The target is a RovC-like DNA binding domain-containing protein from Alphaproteobacteria, annotated as a type VI secretion system transcription factor. Its sequence, possibly a single domain, is: MSKPELNPEIADDVPWSETITDYDERHLIVYLRLLDAVAAGASDEAMSRTVLGIDPTREAERARNALASHLRRARWMSEKGYRHLLNAGAH

The site spans two helical stretches and the loops near both ends of the chain. The binder is a 116-residue nanobody that starts as: QLQLVESGGGLVQAGGSMRLSCAASGSSDYNITGWHRQAPGKQRELVAAIVGSFTRLDDSVKGRFTISRDNTKNTVYLQMNSLKVEDTAVYYCARLDIRNLGKAYWGQGTQVTVSS

Predicted structure:
């Protein structure tokens, strides 16, 4: 079991699974920050810079790709993944 | 160190309302709380969750239940409205510390009985 990190290193692409991955467990805070930013109407540039720590003016393609994959995973977390967290950690 | 105290259960007539509370000693801005229920002979099922700033409700209780948090009291609430006989169960809250997802804390459970 992995512990979440406050400032985890950001992969270029989120490992995808229909279950919670080790990457997910370490990056839960990133997903939560992204979901909050989306709800607040933040731009892609702002989310990449402030949540992912990727400068879109210097690493435009990496910023775009990393943000897209992390947003997709964060959405999955909010729709389905939370159930795995609560069921897997609660027995 | 984290301890959970559930309260609010009891007997209520169908169509009625009830609020369950899950108070915790200690706090974390990133805690994860789920309300589960278990009817006799059934598996425990998750009916509501609050994870960071988002909430989710199982389809069977959407529109009738809401989950909320009062951080000043370190308490999570489950407001249950329009109760049905099939909502009868023992309700448990569970909390996961976002910094240690492998260590879950459970309340003792509180009985909710909905009579017709």
């Amino acid at each position: 079991m992995s512990k979440p990190e406050l400032n985890p290193e950001i992969a270029d692409d989120v490992p995808w699974s229909e279950t919670i991955t080790d990457y997910d467990e370490r990056h839960l805070i990133v997903y939560l920050r992204l979901l909050d930013a989306v709800a607040a109407g933040a731009s892609d540039e702002a989310m990449s810079r402030t949540v992912l720590g990727i400068d879109p003016t210097r690493e435009a393609e990496r910023a775009r790709n990393a943000l897209a994959s992390h947003l997709r995973r964060a959405r999955w977390m909010s729709e389905k993944g939370y159930r795995h967290l609560l069921n897997a950690g609660a027995h | 160190q984290l301890q959970l105290v559930e309260s609010g259960g009891g007997l209520v007539q169908a169509g009625g309302s009830m609020r369950l509370s899950c108070a915790a000693s200690g706090s974390s801005d990133y805690n994860i709380t789920g309300w589960h229920r278990q009817a006799p002979g059934k598996q425990r099922e998750l009916v509501a969750a609050i994870v960071g700033s988002f909430t989710r409700l199982d389809d069977s209780v959407k529109g009738r239940f809401t989950i909320s948090r009062d951080n000043t009291k370190n308490t999570v609430y489950l407001q249950m409205n329009s109760l049905k006989v099939e909502d009868t169960a023992v309700y448990y809250c569970a909390r996961l510390d976002i910094r240690n997802l492998g260590k879950a804390y459970w309340g003792q459970g509180t009985q909710v009985t909905v009579s017709s």

All structures and binding outcomes here are computed predictions, not observations. Numbering runs sequentially along each chain, without an antibody scheme.

Initially, the binder's CDR2 hydrogen-bonds to target Asp36 and Ser78 and forms a salt bridge with Arg83. CDR1 meets target Ile29 and Leu86, CDR3 covers residues including Pro4, Leu28 and Leu85, and the binder's framework Leu46 rests on target Tyr82, Arg83 and Leu86. Each step alters the working design, meaning the best so far.

The first step combines Val51Leu, Phe54Ala and Arg56Asn in CDR2, and predicted binding improves. Leu51 packs against target Met77, Ser78 and Tyr82, where valine made little contact. Asn56 trades a hydrogen bond to the target's Ser78 side chain for one to Tyr82, while Ala54 retains target Leu35. The credit cannot be divided, and all three changes carry forward.

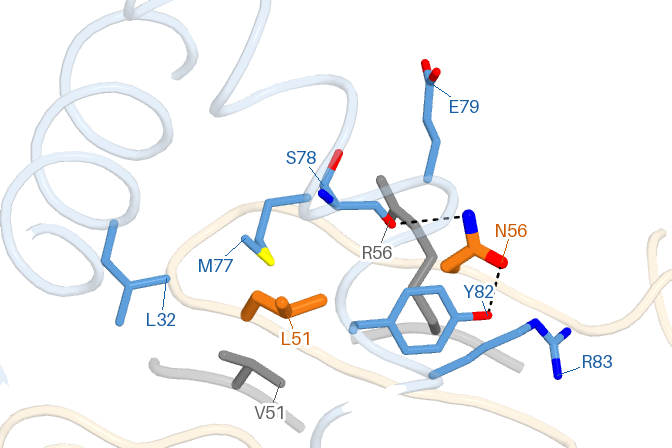
Arg56Asn and Val51Leu near target Met77, Ser78 and Tyr82, with old side chains gray, new ones orange and target residues blue. Throughout, dashed lines are the polar contacts of just the one model drawn; a bond that most other predictions lack is treated as absent in the text.

Judged against the working design, the Ala49Met and Leu101His variant has a looser predicted hold. Met49 in CDR2 spreads across target Tyr82, Arg83 and Leu86, and His101 in CDR3 finds no steady partner. Binder Leu46 loses its packing on Tyr82 and Asn56 its hydrogen bond there, suggesting that methionine crowds its neighbours.

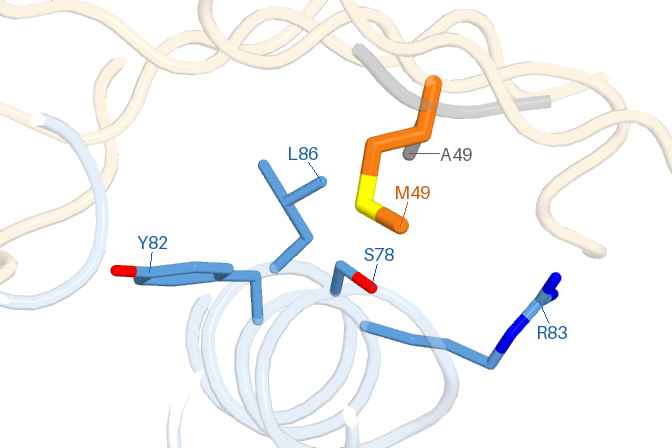
Ala49Met beside target Tyr82, Arg83 and Leu86.

In the model, Tyr30Lys, Ile32Leu and Ala54Thr appear to leave the nanobody far worse at binding. The original residues cover target Ile29, Leu32, Leu35 and Leu86, but the variant cannot be placed reliably. Putting charged lysine on a nonpolar patch under CDR1 is one possible cause.

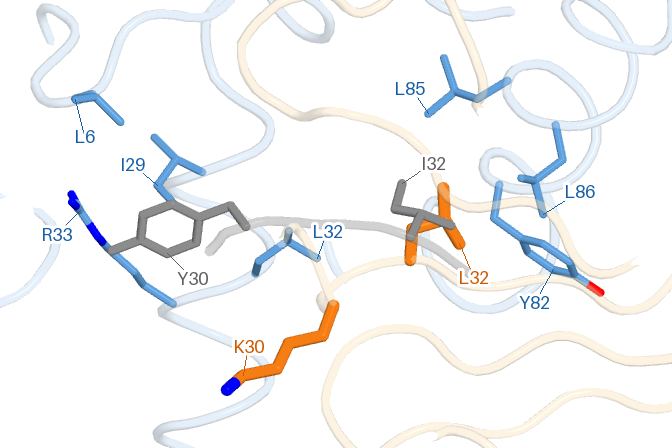
Ile32Leu and Tyr30Lys with target Ile29, Leu32 and Leu86.

With Leu51Phe, Ala54Phe and Ile98Leu, predicted binding is roughly preserved. Both CDR2 rings reach target Leu35 and Ser78, though position 51 gives up Tyr82. In CDR3, Leu98 exchanges target Pro4 and Leu32 for Ile29. These nonpolar trades may cancel, and the working design stays.

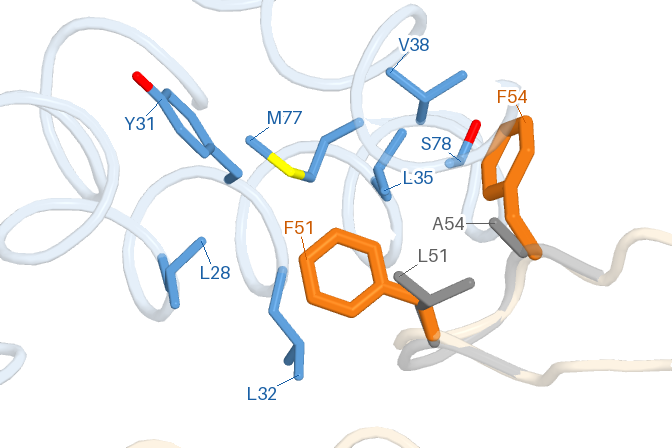
Leu51Phe and Ala54Phe near target Leu35, Met77 and Ser78.

Benchmarked against the working design, the Asn56Leu and Ile98Trp variant ranks far lower for predicted binding. Leu56 touches target Arg83 but cannot supply asparagine's hydrogen bonds to Tyr82 and the Ser78 backbone. Bulky Trp98 leaves target Pro4, Leu28 and Leu32 for Leu6 and Ile29. Either loss could matter.

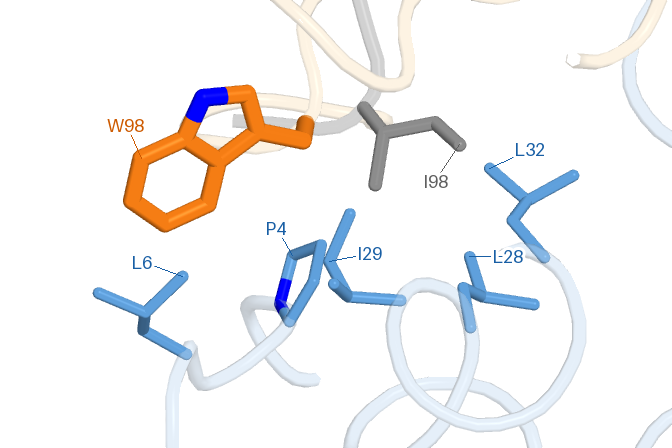
Ile98Trp among target Pro4, Leu6, Leu28 and Ile29.

Gly34Met, Ala54Trp and Arg99Leu together are a probable large impairment, by prediction. Binder Gly34 and Arg99 previously just graze the target, and Ala54 sits on its Leu35. No dependable complex emerges, so a lack of room at binder position 34 or 54 is only a guess.

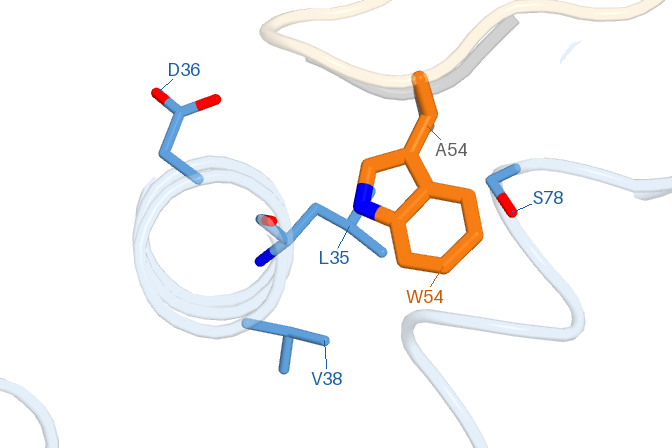
Ala54Trp beside target Leu35, Asp36 and Val38.

For Gly52Arg with Asn56Phe, the computed call is weakened binding. Arg52 adds a salt bridge to target Asp36 and packing on Leu32, both of which glycine hardly reaches. Phe56 shifts to target Arg83 and forfeits both hydrogen bonds, a cost the new charge pair apparently does not cover.

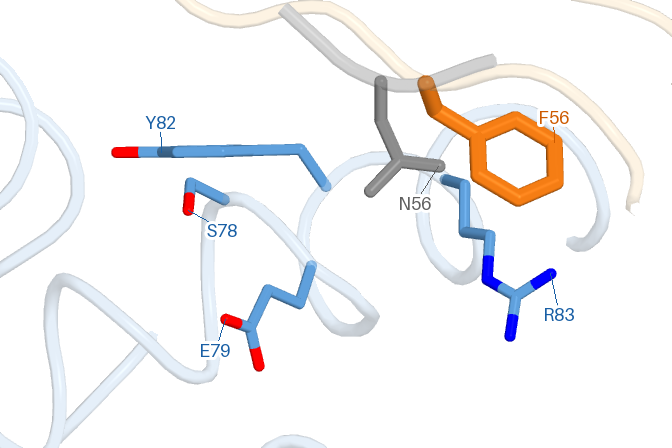
Asn56Phe near target Ser78, Tyr82 and Arg83.

The Gly52Tyr and Ser53Thr variant's predicted hold is far looser. In the working design, Ser53 hydrogen-bonds to target Asp36 through both backbone and side chain. The variant has no trustworthy placement. Threonine keeps a hydroxyl, but its branch or the adjacent ring may disturb this part of CDR2.

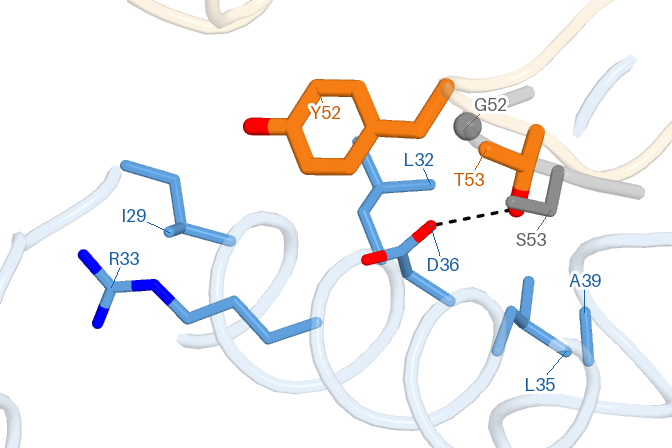
Ser53Thr and Gly52Tyr with target Leu32, Arg33 and Asp36.

In the model, Gly102Leu and Ala104Leu appear to make the nanobody better at binding. Leu102 reaches target Pro4 and Glu25, where glycine had no lasting contact, and position 104 moves from target Gly89 to Leu86 and Ala88. Binder His36 also gains a hydrogen bond to the Leu86 backbone. Burying more nonpolar CDR3 surface plausibly outweighs a few contacts lost elsewhere, and both changes join the working design.

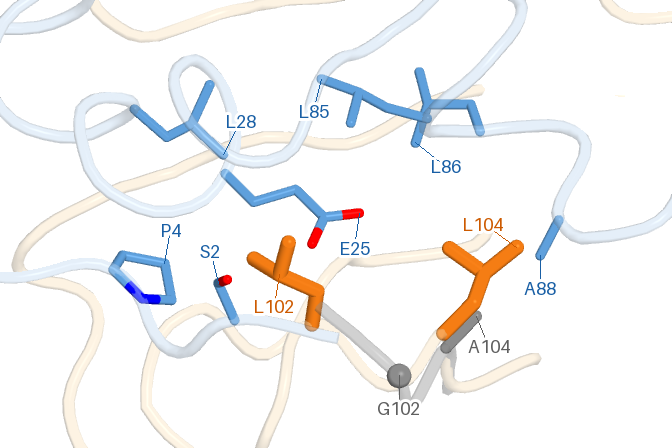
Gly102Leu and Ala104Leu near target Pro4, Glu25 and Leu86, with the old binder overlaid on the new pose.

With Ser53Met and Asn56Trp, predicted binding is greatly diminished. The changes remove the polar side chains that bond to target Asp36, Ser78 and Tyr82. That is a likely cause, although the structure is too uncertain to show new contacts.

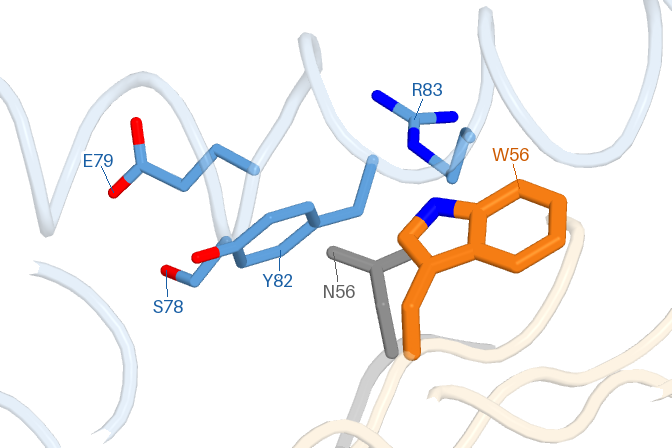
Asn56Trp with target Ser78, Glu79 and Tyr82.

The Ile32Leu and Asn56Arg variant ranks lower for predicted binding than the working design. Binder position 32 turns from target Leu28 and Leu32 toward Tyr82 and Leu85. The restored Arg56 bonds twice to target Ser78 but not to Tyr82, hinting that the tyrosine is the more useful partner.

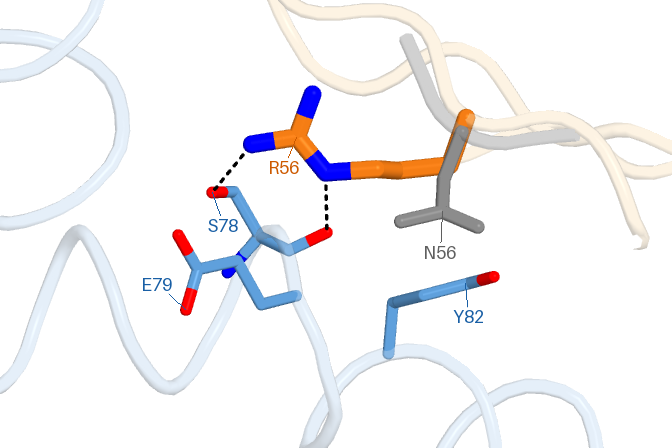
Asn56Arg beside target Ser78, Glu79 and Tyr82.

Ser53Asp with Leu101Phe is modelled as a probable impairment. Phe101 lies against target Lys3, just as leucine does. Asp53 keeps the backbone hydrogen bond to target Asp36 but replaces the hydroxyl's bond with two neighbouring negative charges, making repulsion the likelier explanation.

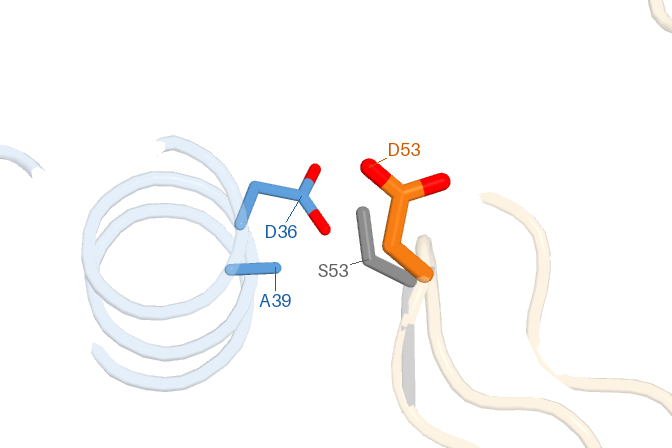
Ser53Asp near target Asp36 and Ala39.

For Ala49Ser, Gly52Lys and Leu104Phe, the prediction is sharply weakened binding. Ser49 loses alanine's contact with target Tyr82, Lys52 forms a salt bridge to target Asp36, and Phe104 stays on target Leu86. The binder shifts and its His36 hydrogen bond disappears, so the overall fit may suffer more than the charge pair helps.

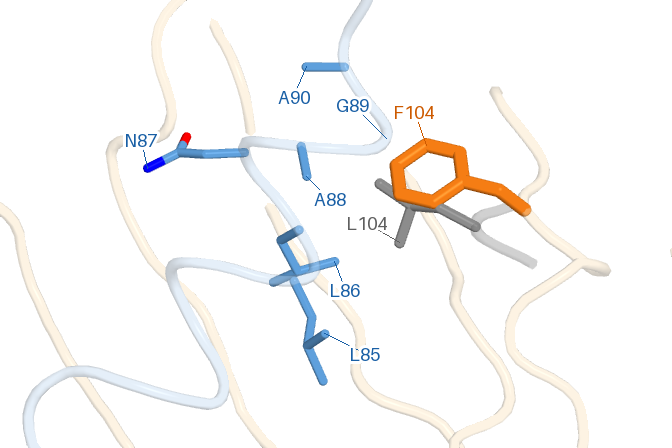
Leu104Phe beside target Leu86, Ala88 and Gly89.

Against the working design, Ile32Leu, Arg99Asp and Asn100Gly give a looser predicted hold. The two CDR3 positions scarcely meet the target before or after, while position 32 again swings toward target Tyr82 and Leu85. Binder Leu51 also leaves Tyr82, but the contacts identify no clear cause.

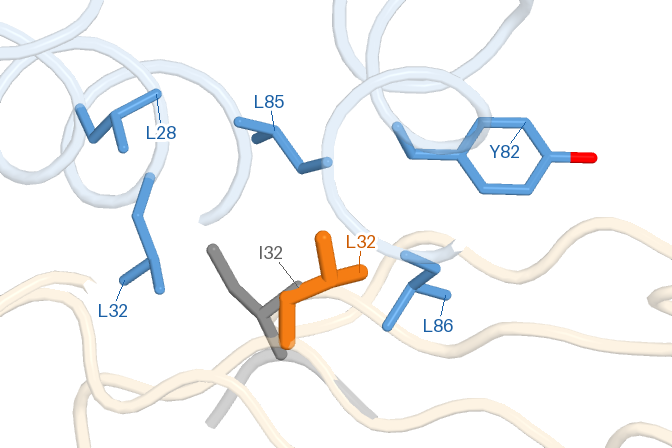
Ile32Leu among target Leu28, Leu32, Tyr82 and Leu85.

In the model, Ile32Met and Ala49Val appear to leave binding no better or worse. Met32 also turns toward target Tyr82 and Leu85, so that move need not be costly, and Val49 stays on Tyr82. New hydrogen bonds from binder Gly34 and His36 to Tyr82 may offset those lost to target Leu86 and Asn87. Neither change is kept.

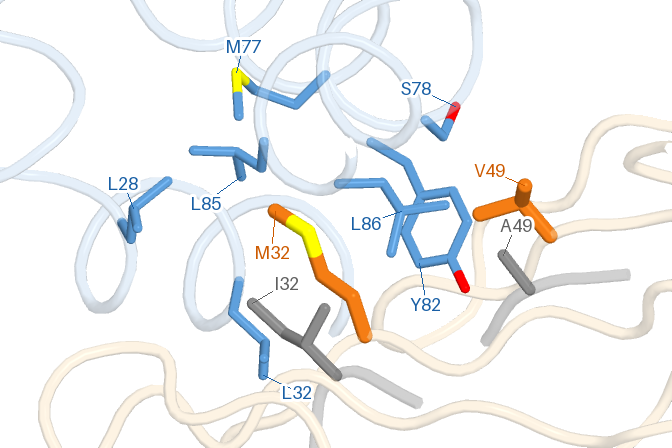
Ile32Met and Ala49Val near target Tyr82, Leu85 and Leu86.

With Ser53Arg and Leu104Asp, expected binding is much diminished. Arg53 reaches target Ala39 but lacks serine's side-chain bond to Asp36. Asp104 leaves target Leu86 and Ala88 for Gly89, and binder His36 loses its bond to Leu86. A carboxylate probably suits that nonpolar patch poorly.

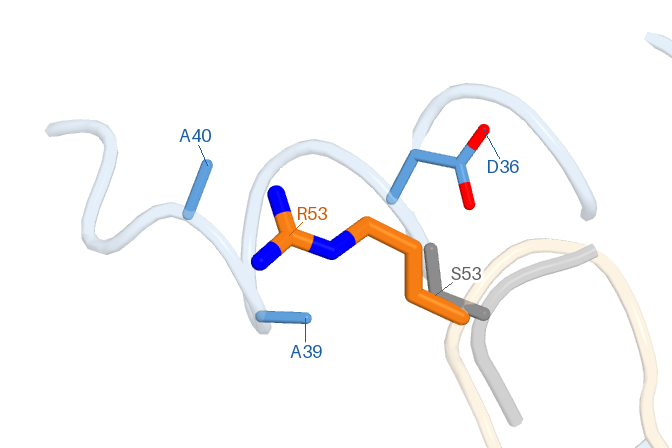
Ser53Arg beside target Asp36, Ala39 and Ala40.

The Asn56Val and Leu101Ile variant ranks below the working design for predicted binding. Val56 still touches target Tyr82 but makes neither hydrogen bond, and Ile101 lets go of target Lys3. Packing alone seems insufficient at position 56, though both changes may contribute.

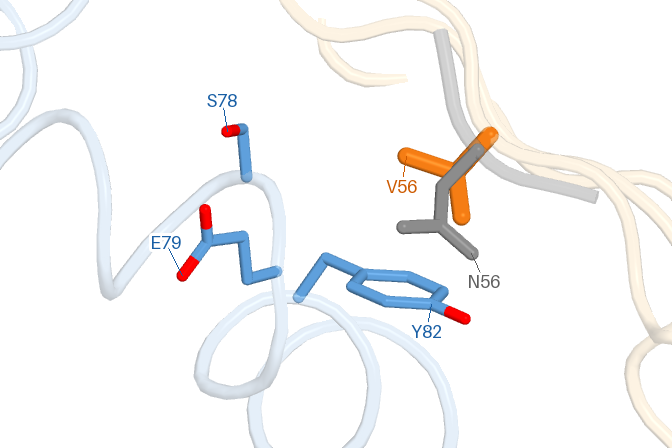
Asn56Val near target Ser78, Glu79 and Tyr82.

Gly34Val with Leu51Lys is computed to be a probable severe impairment. Beforehand, Gly34 in CDR1 brushes target Leu86 and Leu51 rests on target Tyr82. Afterwards no reliable arrangement is found. Crowding at position 34 and a buried charge at 51 are both plausible causes.

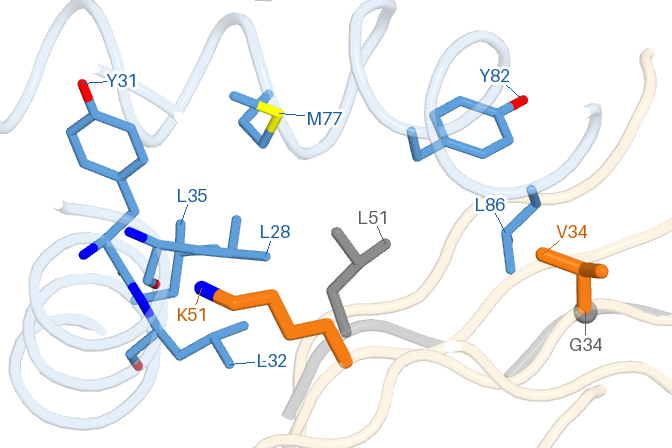
Leu51Lys and Gly34Val near target Met77, Tyr82 and Leu86, with the variant overlaid on the earlier design's pose.

For Leu51Met with Ile98Leu, the computed call is improved binding. Met51 leaves target Tyr82 for Leu35 and Met77, while Leu98 keeps target Pro4, Leu28 and Ile29. In CDR1, Tyr30 gains target Leu6 and Arg33, although the loop loses contact with target Leu28 and Leu32. Flexible methionine may fit better between the helices, but its effect is not isolated. Both changes are kept.

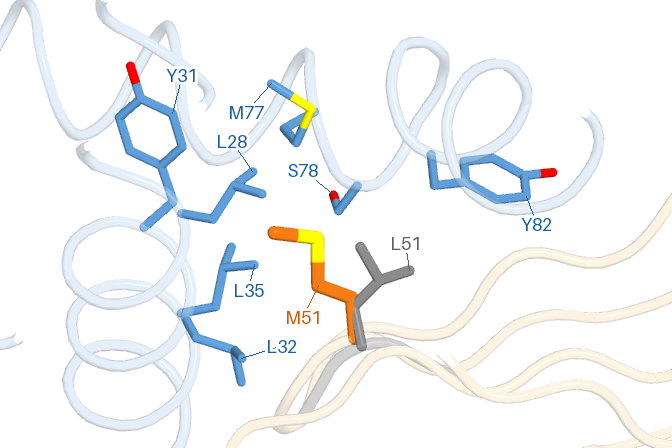
Leu51Met among target Leu35, Met77 and Tyr82.

The best design overall carries Val51Met, Phe54Ala, Arg56Asn, Ile98Leu, Gly102Leu and Ala104Leu, and is predicted to bind far better than the start, with a confidently modelled interface. Its sequence is: QLQLVESGGGLVQAGGSMRLSCAASGSSDYNITGWHRQAPGKQRELVAAIMGSATNLDDSVKGRFTISRDNTKNTVYLQMNSLKVEDTAVYYCARLDLRNLLKLYWGQGTQVTVSS

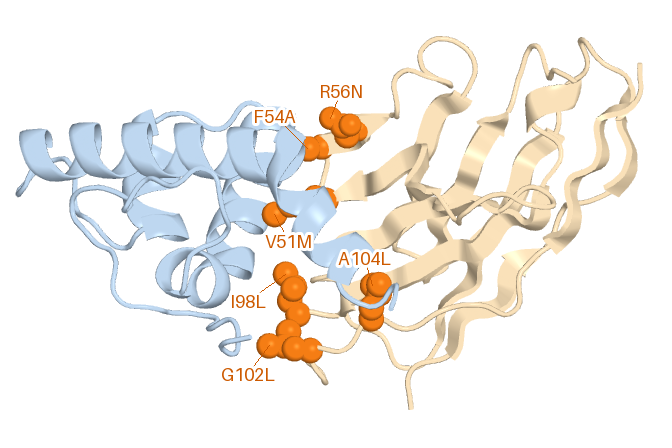
The final complex, with the target pale blue, the binder pale orange and side chains that differ from the start as orange spheres.

The predictions favor broad nonpolar coverage of this target, anchored by a few compact polar residues. Binder Ser53 hydrogen-bonds to target Asp36 and binder Asn56 to target Tyr82. Every variant replacing either fares worse, though always alongside other changes. Salt bridges join binder Asp58 to target Arg83 and binder Arg69 to target Asp36, and binder His36 bonds to the target's Leu86 backbone.

Around these anchors, the favored side chains are mostly aliphatic: methionine at binder position 51 for target Leu35 and Met77, leucines at 96, 98 and 102 for the target's N-terminal loop and nearby helices, and leucines at 46 and 104 for target Leu86. Binder Tyr30 and Ile32 complete the cover.

The predictions also favor keeping binder positions 34, 49 and 52 small, while 54 accepts alanine or, in one combination, phenylalanine. They argue against charge at 30, 51, 53 or 104, against nonpolar replacements at 56, and against adding a salt bridge at the expense of existing hydrogen bonds.